The target was the carrier domain of the nonribosomal peptide synthetase easA from Emericella nidulans.

Target sequence: TNNEVVEKDIREICAEVLRRPVGKIKLDKSFIAQGGDSLLAIKLMARCGEAGYTITINDMLQATSIRELCQSVKLAE

Starting nanobody, numbered sequentially along the chain: QVQLQESGGGLVQAGGSLRLSCAVSGSSVSNFLMGWYRQAPGKQREFVASISSEGVTLYRDSVKGRFTISRDNAKNTVYLQMNSLKPEDTAVYYCNAIELGSPGYTVRGLYWGQGTQVTVSS

Predicted complex (target, then binder):
Amino acid sequence: TNNEVVEKDIREICAEVLRRPVGKIKLDKSFIAQGGDSLLAIKLMARCGEAGYTITINDMLQATSIRELCQSVKLAE
Amino acid sequence: QVQLQESGGGLVQAGGSLRLSCAVSGSSVSNFLMGWYRQAPGKQREFVASISSEGVTLYRDSVKGRFTISRDNAKNTVYLQMNSLKPEDTAVYYCNAIELGSPGYTVRGLYWGQGTQVTVSS
Repeated sequence: TNNEVVEKDIREICAEVLRRPVGKIKLDKSFIAQGGDSLLAIKLMARCGEAGYTITINDMLQATSIRELCQSVKLAE
Repeated sequence: QVQLQESGGGLVQAGGSLRLSCAVSGSSVSNFLMGWYRQAPGKQREFVASISSEGVTLYRDSVKGRFTISRDNAKNTVYLQMNSLKPEDTAVYYCNAIELGSPGYTVRGLYWGQGTQVTVSS
């Protein structure tokens, strides 16, 4: 489904930004809990934007898990 | 020119409290995603806390509940209230400011302070 595609794409981008294998990225934990910070969050937002997913900084700060973050994503176009 | 000046560091016994300040000049503090990072000798810099221009906060898990980031627009200053301090909180603490552009993932500016030493003795 569209949710599964978004989750797969964002998980892969998280892995790249955090320099971790995609299998180590847990959907039920936040980006911060897995080694992220506010600077890496901006990089994540930029990479997601390039892939067609709009995430705001406040979405990034408020999400308690990657799964929750994916629910807040807006598709470009 | 945007500049950040930290203050408020020092030596404190475990269980004690400190309040760090980051005075911003050259622009309004409200224009930035403001943050605190820390670096202990021989370790990589690590995130501590941030506050968005809209007031949304984020904390490293190990400091959540003990540290509070806040902003005073009238004084153009960001604070880090650090309670229940532990020896592992010992580090140089750095303030940073990120000016986001349009679209909101672009960086128009990134600024760091010089750091302030926090030492927590057992």

All structures and binding effects described here were predicted by computation, not measured in a laboratory.

## Design 1: S52R

The starting nanobody served as the first template. S52R replaced its CDR2 residue Ser52, which hydrogen-bonded to the target's Asn58. The predicted association was strongly disfavored relative to the template, and no reliable complex emerged. A long, charged arginine probably could not fit where a small hydroxyl had sufficed.

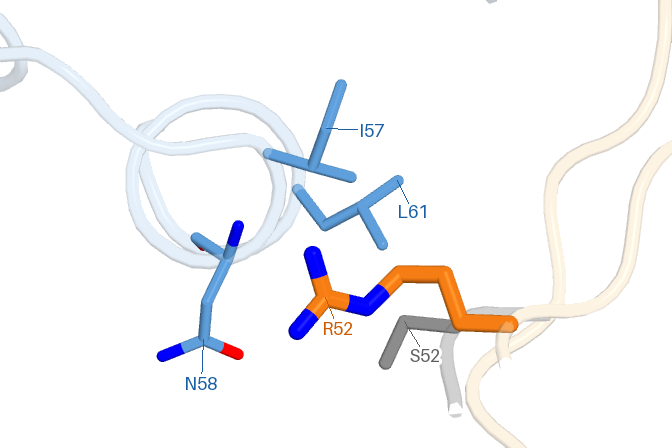
S52R near target Ile57, Asn58 and Leu61, with the old side chain gray, the new one orange and the target's residues blue. These views use one predicted model apiece and draw its polar contacts as dashes; the text follows the consensus of the predictions, so the two can differ.

## Design 2: L58I

L58I altered the binder's CDR2 residue Leu58, which rested against target Ile32 and Leu61. The predicted affinity did not move appreciably, and the template was kept. Isoleucine reached the same two residues, suggesting that this hydrophobic patch was indifferent to where the side chain branched.

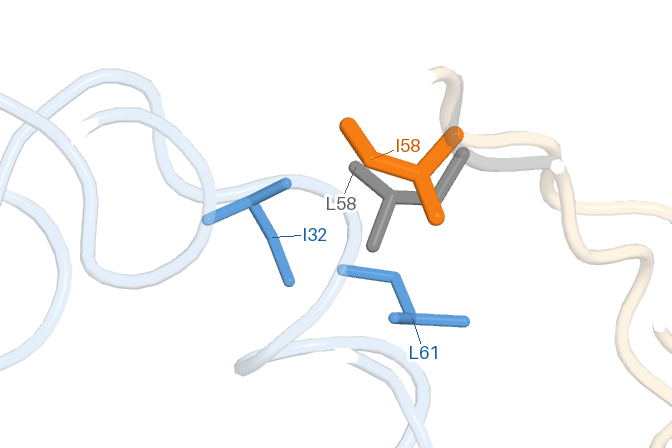
L58I beside target Ile32 and Leu61.

## Design 3: S50D and I98L

S50D changed a CDR2 serine that grazed target Ser38 and Leu61, while I98L changed a CDR3 isoleucine packed against target Leu39 and Ile42. Modelled with the target, the variant was seemingly a far weaker binder, with no dependable pose. A charge beside Leu61 may have been costly, but this design could not separate the two swaps.

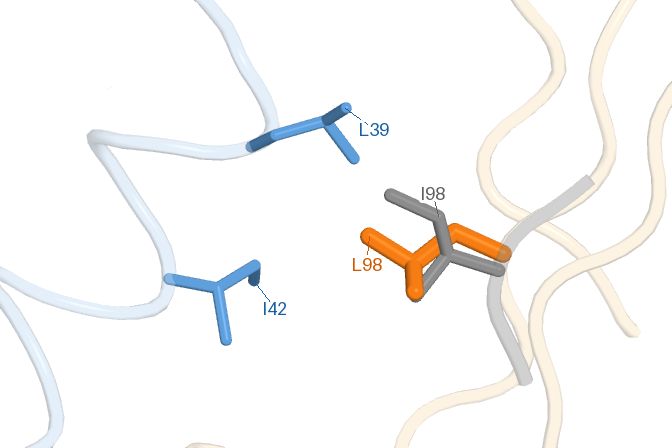
I98L beside target Leu39 and Ile42.

## Design 4: S50T and E54I

S50T again changed the serine near target Ser38 and Leu61, and E54I removed a CDR2 glutamate that hydrogen-bonded to target Asn58. The predicted interaction was essentially unaffected, so neither swap was retained. Thr50 settled more fully against both target residues, and Ile54 leaned on Asn58 without the hydrogen bond. Added packing may have offset the lost bond, or both changes may have mattered little.

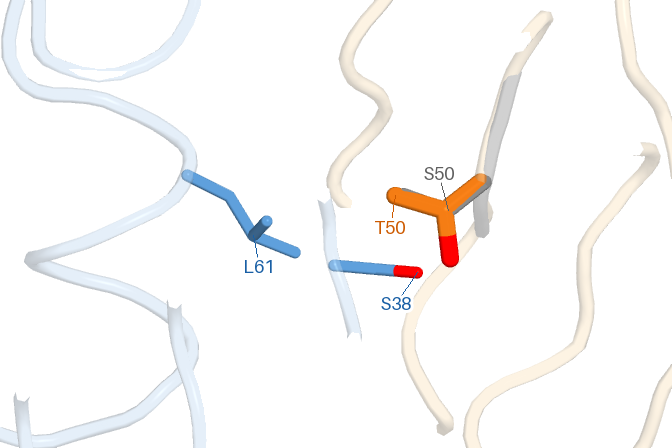
S50T beside target Ser38 and Leu61.

## Design 5: Y59R and N96R

Y59R and N96R were built into the template at two marginal contacts: Tyr59 in CDR2 brushed target Ile32, and Asn96 in CDR3 brushed target Leu39. The variant was predicted to be much the weaker binder and could not be placed with confidence. Both swaps brought long, positive side chains near hydrophobic residues, and either could have been responsible.

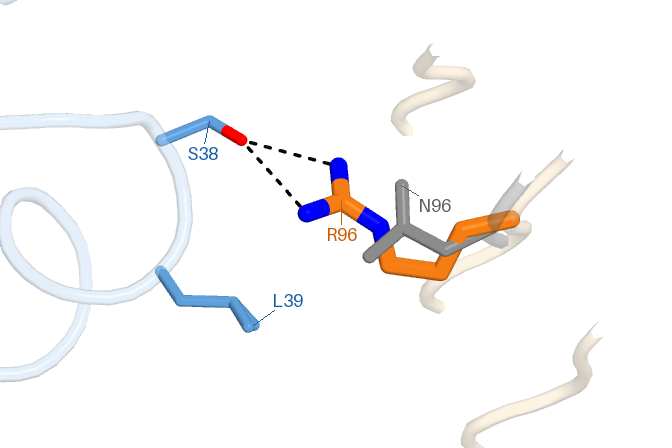
N96R near target Ser38 and Leu39.

## Design 6: L33W and Y59W

L33W enlarged the CDR1 leucine that lay against target Ile57, and Y59W enlarged the tyrosine at the edge of target Ile32. Together they made the nanobody bind far worse in the prediction, leaving its position uncertain. An indole ring may have crowded the site at Ile57, although the swap at position 59 could also have contributed.

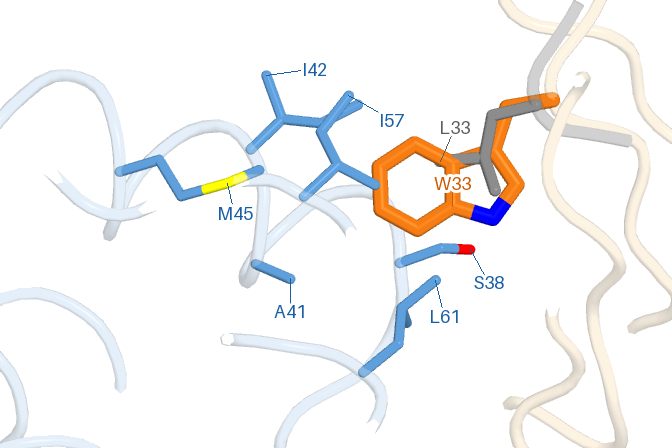
L33W among target Ser38, Ile42, Met45, Ile57 and Leu61.

## Design 7: L33V and S52P

L33V shortened the binder's contact with target Ile57, and S52P replaced its hydrogen-bond partner for target Asn58. The computed association was heavily disfavored relative to the template, and no credible arrangement was found. Valine has less reach than leucine, while proline lacks a hydroxyl and constrains the backbone, so either might have loosened the hold on these adjacent target residues.

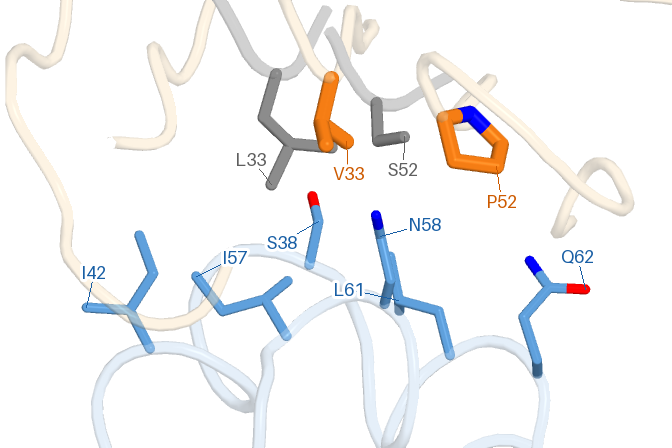
L33V and S52P near target Ile42, Ile57, Asn58 and Leu61.

## Design 8: E54L

E54L exchanged the binder's glutamate, hydrogen-bonded to target Asn58, for leucine. The predicted affinity moved sharply downward, and the complex was no longer well defined. Loss of the bond was an incomplete explanation, since isoleucine had been tolerated here alongside S50T. Side-chain shape or compensation by Thr50 might have made the difference, but the contacts did not settle this.

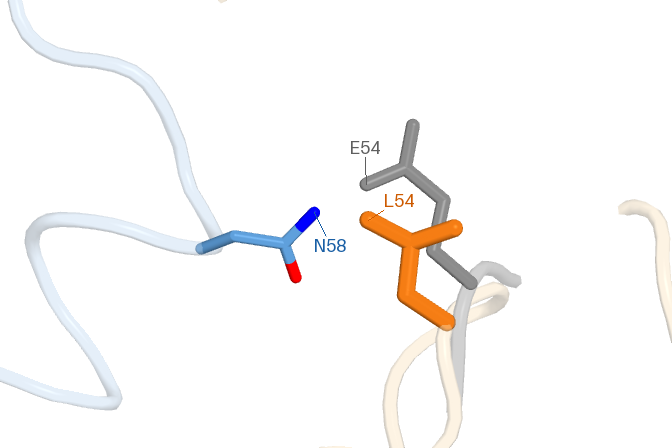
E54L beside target Asn58.

## Design 9: S52T

S52T added a methyl group to the binder's serine that bonded to target Asn58. In the modelled complex, the variant appeared to be a weaker binder. Thr52 kept the hydrogen bond and gained packing on target Ile57, but framework Phe47 lost contact with target Ile32. Even this small addition may have nudged the nanobody out of its preferred position.

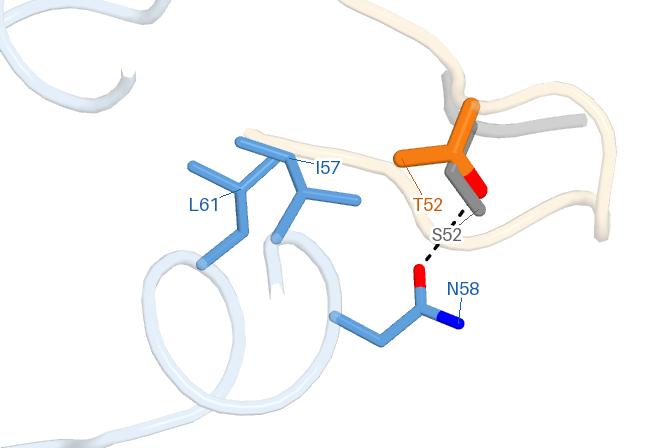
S52T near target Ile57, Asn58 and Leu61.

## Design 10: S50K and I98M

S50K placed lysine where the binder's serine skimmed target Ser38 and Leu61, and I98M placed methionine where isoleucine met target Leu39 and Ile42. The predicted interaction suffered severely, with no trustworthy pose. A bulky charge may have been hard to accommodate at position 50, or flexible methionine may have packed less well; their effects were not separated.

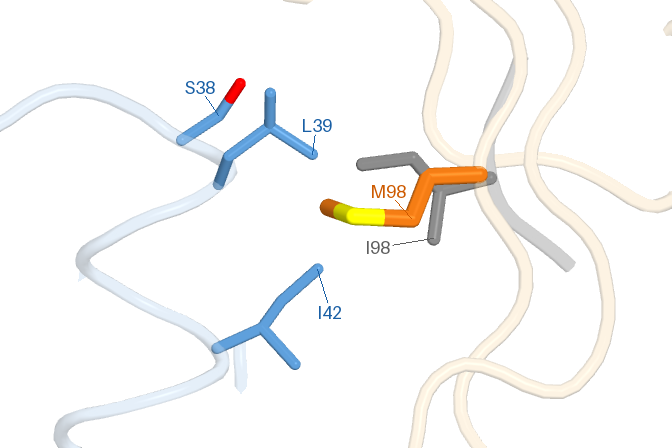
I98M near target Ser38, Leu39 and Ile42, with the variant laid onto the earlier design's pose.

## Design 11: N96D and S102P

N96D and S102P were built into the template's CDR3, where Asn96 lightly touched target Leu39 and Ser102 had no lasting target contact. The variant was predicted to be the stronger binder and became the template, carrying both swaps forward. Neither new residue contacted the target steadily, so the contacts did not explain the gain. Proline may have stiffened the loop in a useful shape, but neither swap could be credited alone.

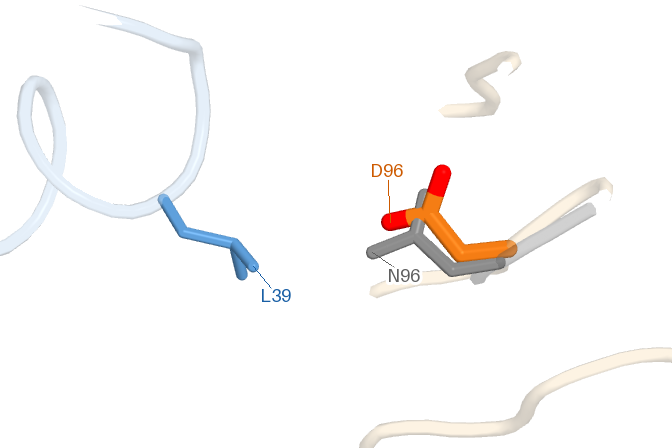
N96D near target Leu39.

## Design 12: S50D

S50D was made by itself in the new template, at the serine bordering target Ser38 and Leu61. It made the nanobody bind much worse in the model, and no reliable complex formed. Aspartate alone could therefore have accounted for the result of design 3. Since threonine had been accepted in one pairing, the site seemed to suit small, neutral residues, perhaps because burying a charge is costly.

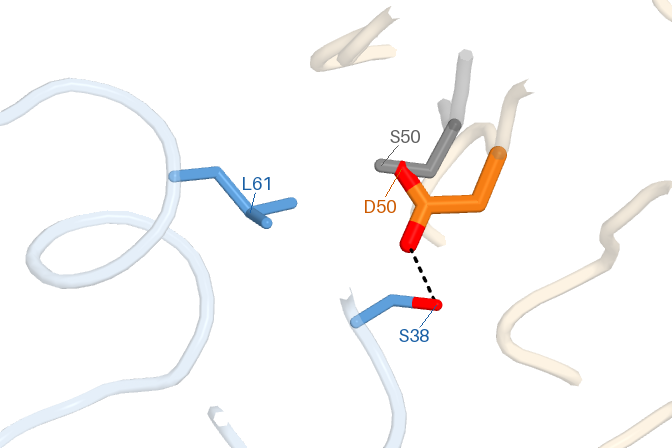
S50D beside target Ser38 and Leu61.

## Design 13: S52Q and L110I

S52Q lengthened the binder's partner for target Asn58, and L110I reshaped a CDR3 leucine lying on target Leu39. The predicted association was strongly disfavored relative to the template. Ile110 still met Leu39, while Gln52 packed on Asn58 and bonded to target Gln62 instead.

Elsewhere, the binder's Leu33 moved from target Ile57 to Leu61, and its Val107 gained contact with target Ile42. In the framework, Tyr37 lost its bond to target Ser38 and Phe47 left target Ile32. The longer glutamine plausibly displaced the interface, though L110I may have shared responsibility.

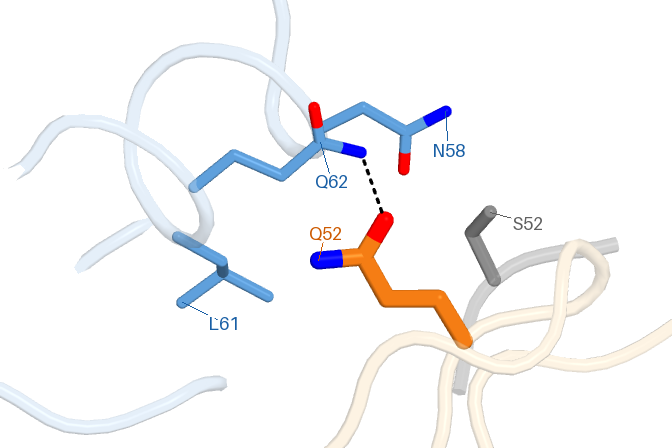
S52Q near target Asn58, Leu61 and Gln62.

## Design 14: Y105F and L110I

Y105F removed the hydroxyl from a CDR3 tyrosine that covered target Met45, Ala46 and Gly49, while L110I again changed the leucine on target Leu39. The computed affinity fell steeply. Phe105 kept Met45 but otherwise shifted to target Thr54, Ile55 and Thr56, and Ile110 had no stable contact. CDR3 seemed to have slipped from its seat, though either swap could have caused this.

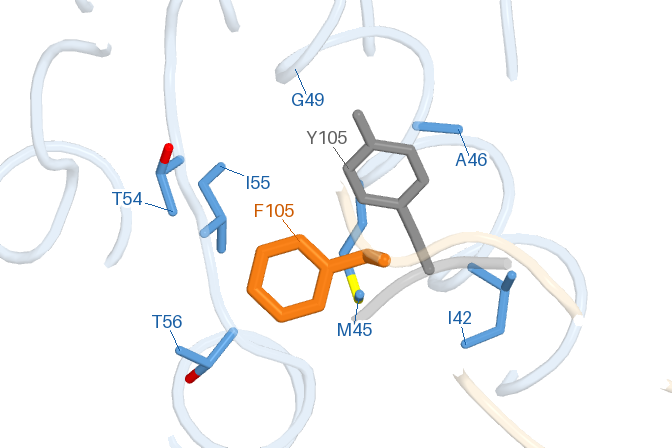
Y105F among target Met45, Ala46, Gly49, Thr54, Ile55 and Thr56.

## Design 15: L33N

L33N put a polar amide in place of the binder's leucine on target Ile57. Modelled with the target, this variant was seemingly a far weaker binder and had no well-defined pose. Asparagine is close to leucine in shape, so the result suggested a need for hydrophobic character at this position.

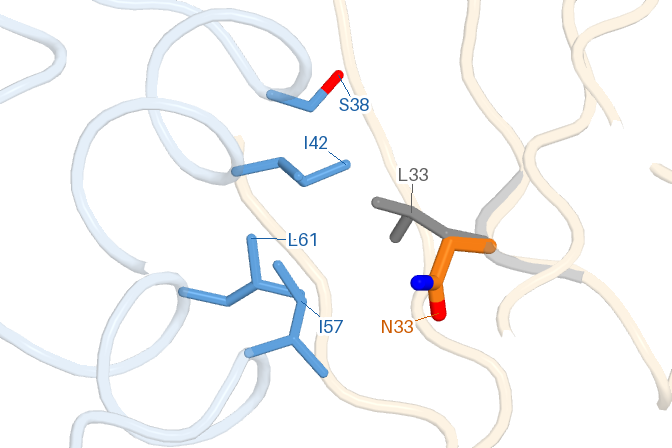
L33N near target Ser38, Ile42, Ile57 and Leu61, with the variant laid onto the earlier design's pose.

## Design 16: L33I and Y59F

L33I rebranched the binder's contact with target Ile57, and Y59F removed the hydroxyl from its tyrosine near target Ile32. The predicted interaction suffered greatly, and the binder's placement was uncertain. Every design that replaced Leu33 had fared poorly, hinting that leucine's exact shape mattered, but the same was true of designs replacing Tyr59, so the cause remained open.

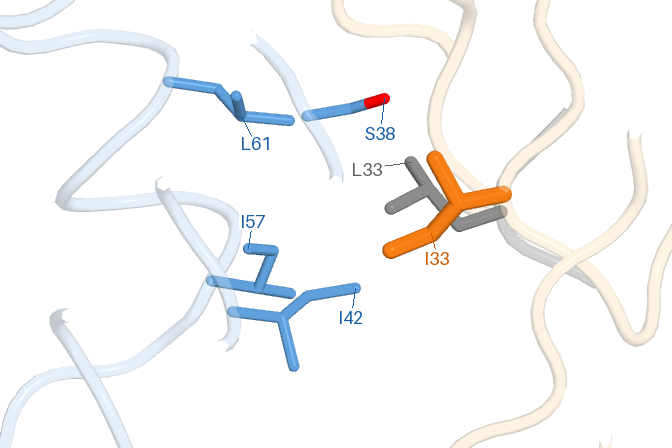
L33I near target Ser38, Ile42, Ile57 and Leu61.

## Design 17: L58A

L58A was built from the template by trimming the leucine that touched target Ile32 and Leu61. The variant was predicted to be the stronger binder, and the swap was kept. Ala58 retained only the contact with Leu61, while the binder's Phe47 still covered Ile32. Because isoleucine had made little difference, removing bulk may have eased crowding, although the contacts alone did not show why.

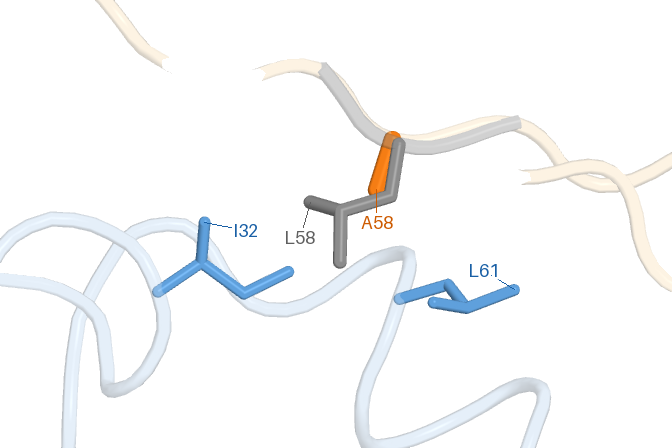
L58A beside target Ile32 and Leu61.

## The resulting nanobody

The best design carried L58A, N96D and S102P. It was predicted to bind far better than the starting nanobody, with a confidently modelled interface.

Final sequence: QVQLQESGGGLVQAGGSLRLSCAVSGSSVSNFLMGWYRQAPGKQREFVASISSEGVTAYRDSVKGRFTISRDNAKNTVYLQMNSLKPEDTAVYYCDAIELGPPGYTVRGLYWGQGTQVTVSS

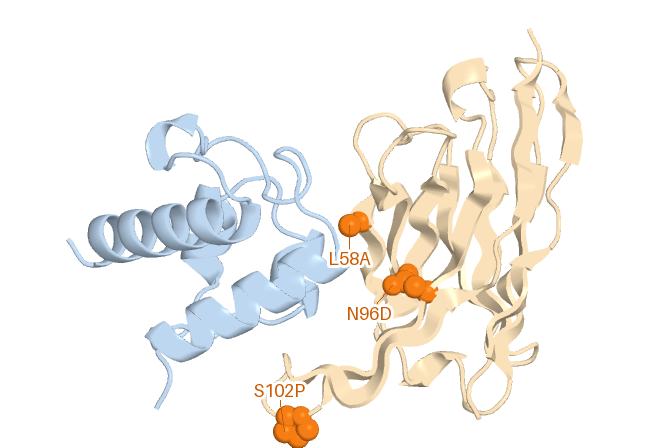
The whole final complex, with the target pale blue, the binder pale orange and the side chains that differ from the start as orange spheres.

The predictions favored a hydrophobic surface fitted to the target's helices. The binder's Leu33 and Leu100 met target Ile57, its Ile98 and Leu100 met Ile42, its Ile98 and Leu110 met Leu39, and its Tyr105 covered Met45, Ala46 and Gly49. In the framework, Phe47 lay on target Ile32 and Asp37, while Tyr37 packed on Asp37 and Leu39 and bonded to Ser38. These aliphatic and aromatic residues appeared worth preserving, though only Leu33 was changed alone and several were never varied.

In CDR2, the predictions favored Ser52 and Glu54 as hydrogen-bond partners for target Asn58, beside Val56, which packed on target Asn58, Leu61 and Gln62. They preferred a small, neutral residue at binder position 50 and alanine at 58, together with the pair Asp96 and Pro102 in CDR3. They argued against charge at 50, anything larger than serine at 52, leucine alone at 54 and a polar replacement at 33, and gave no support to changing Tyr59.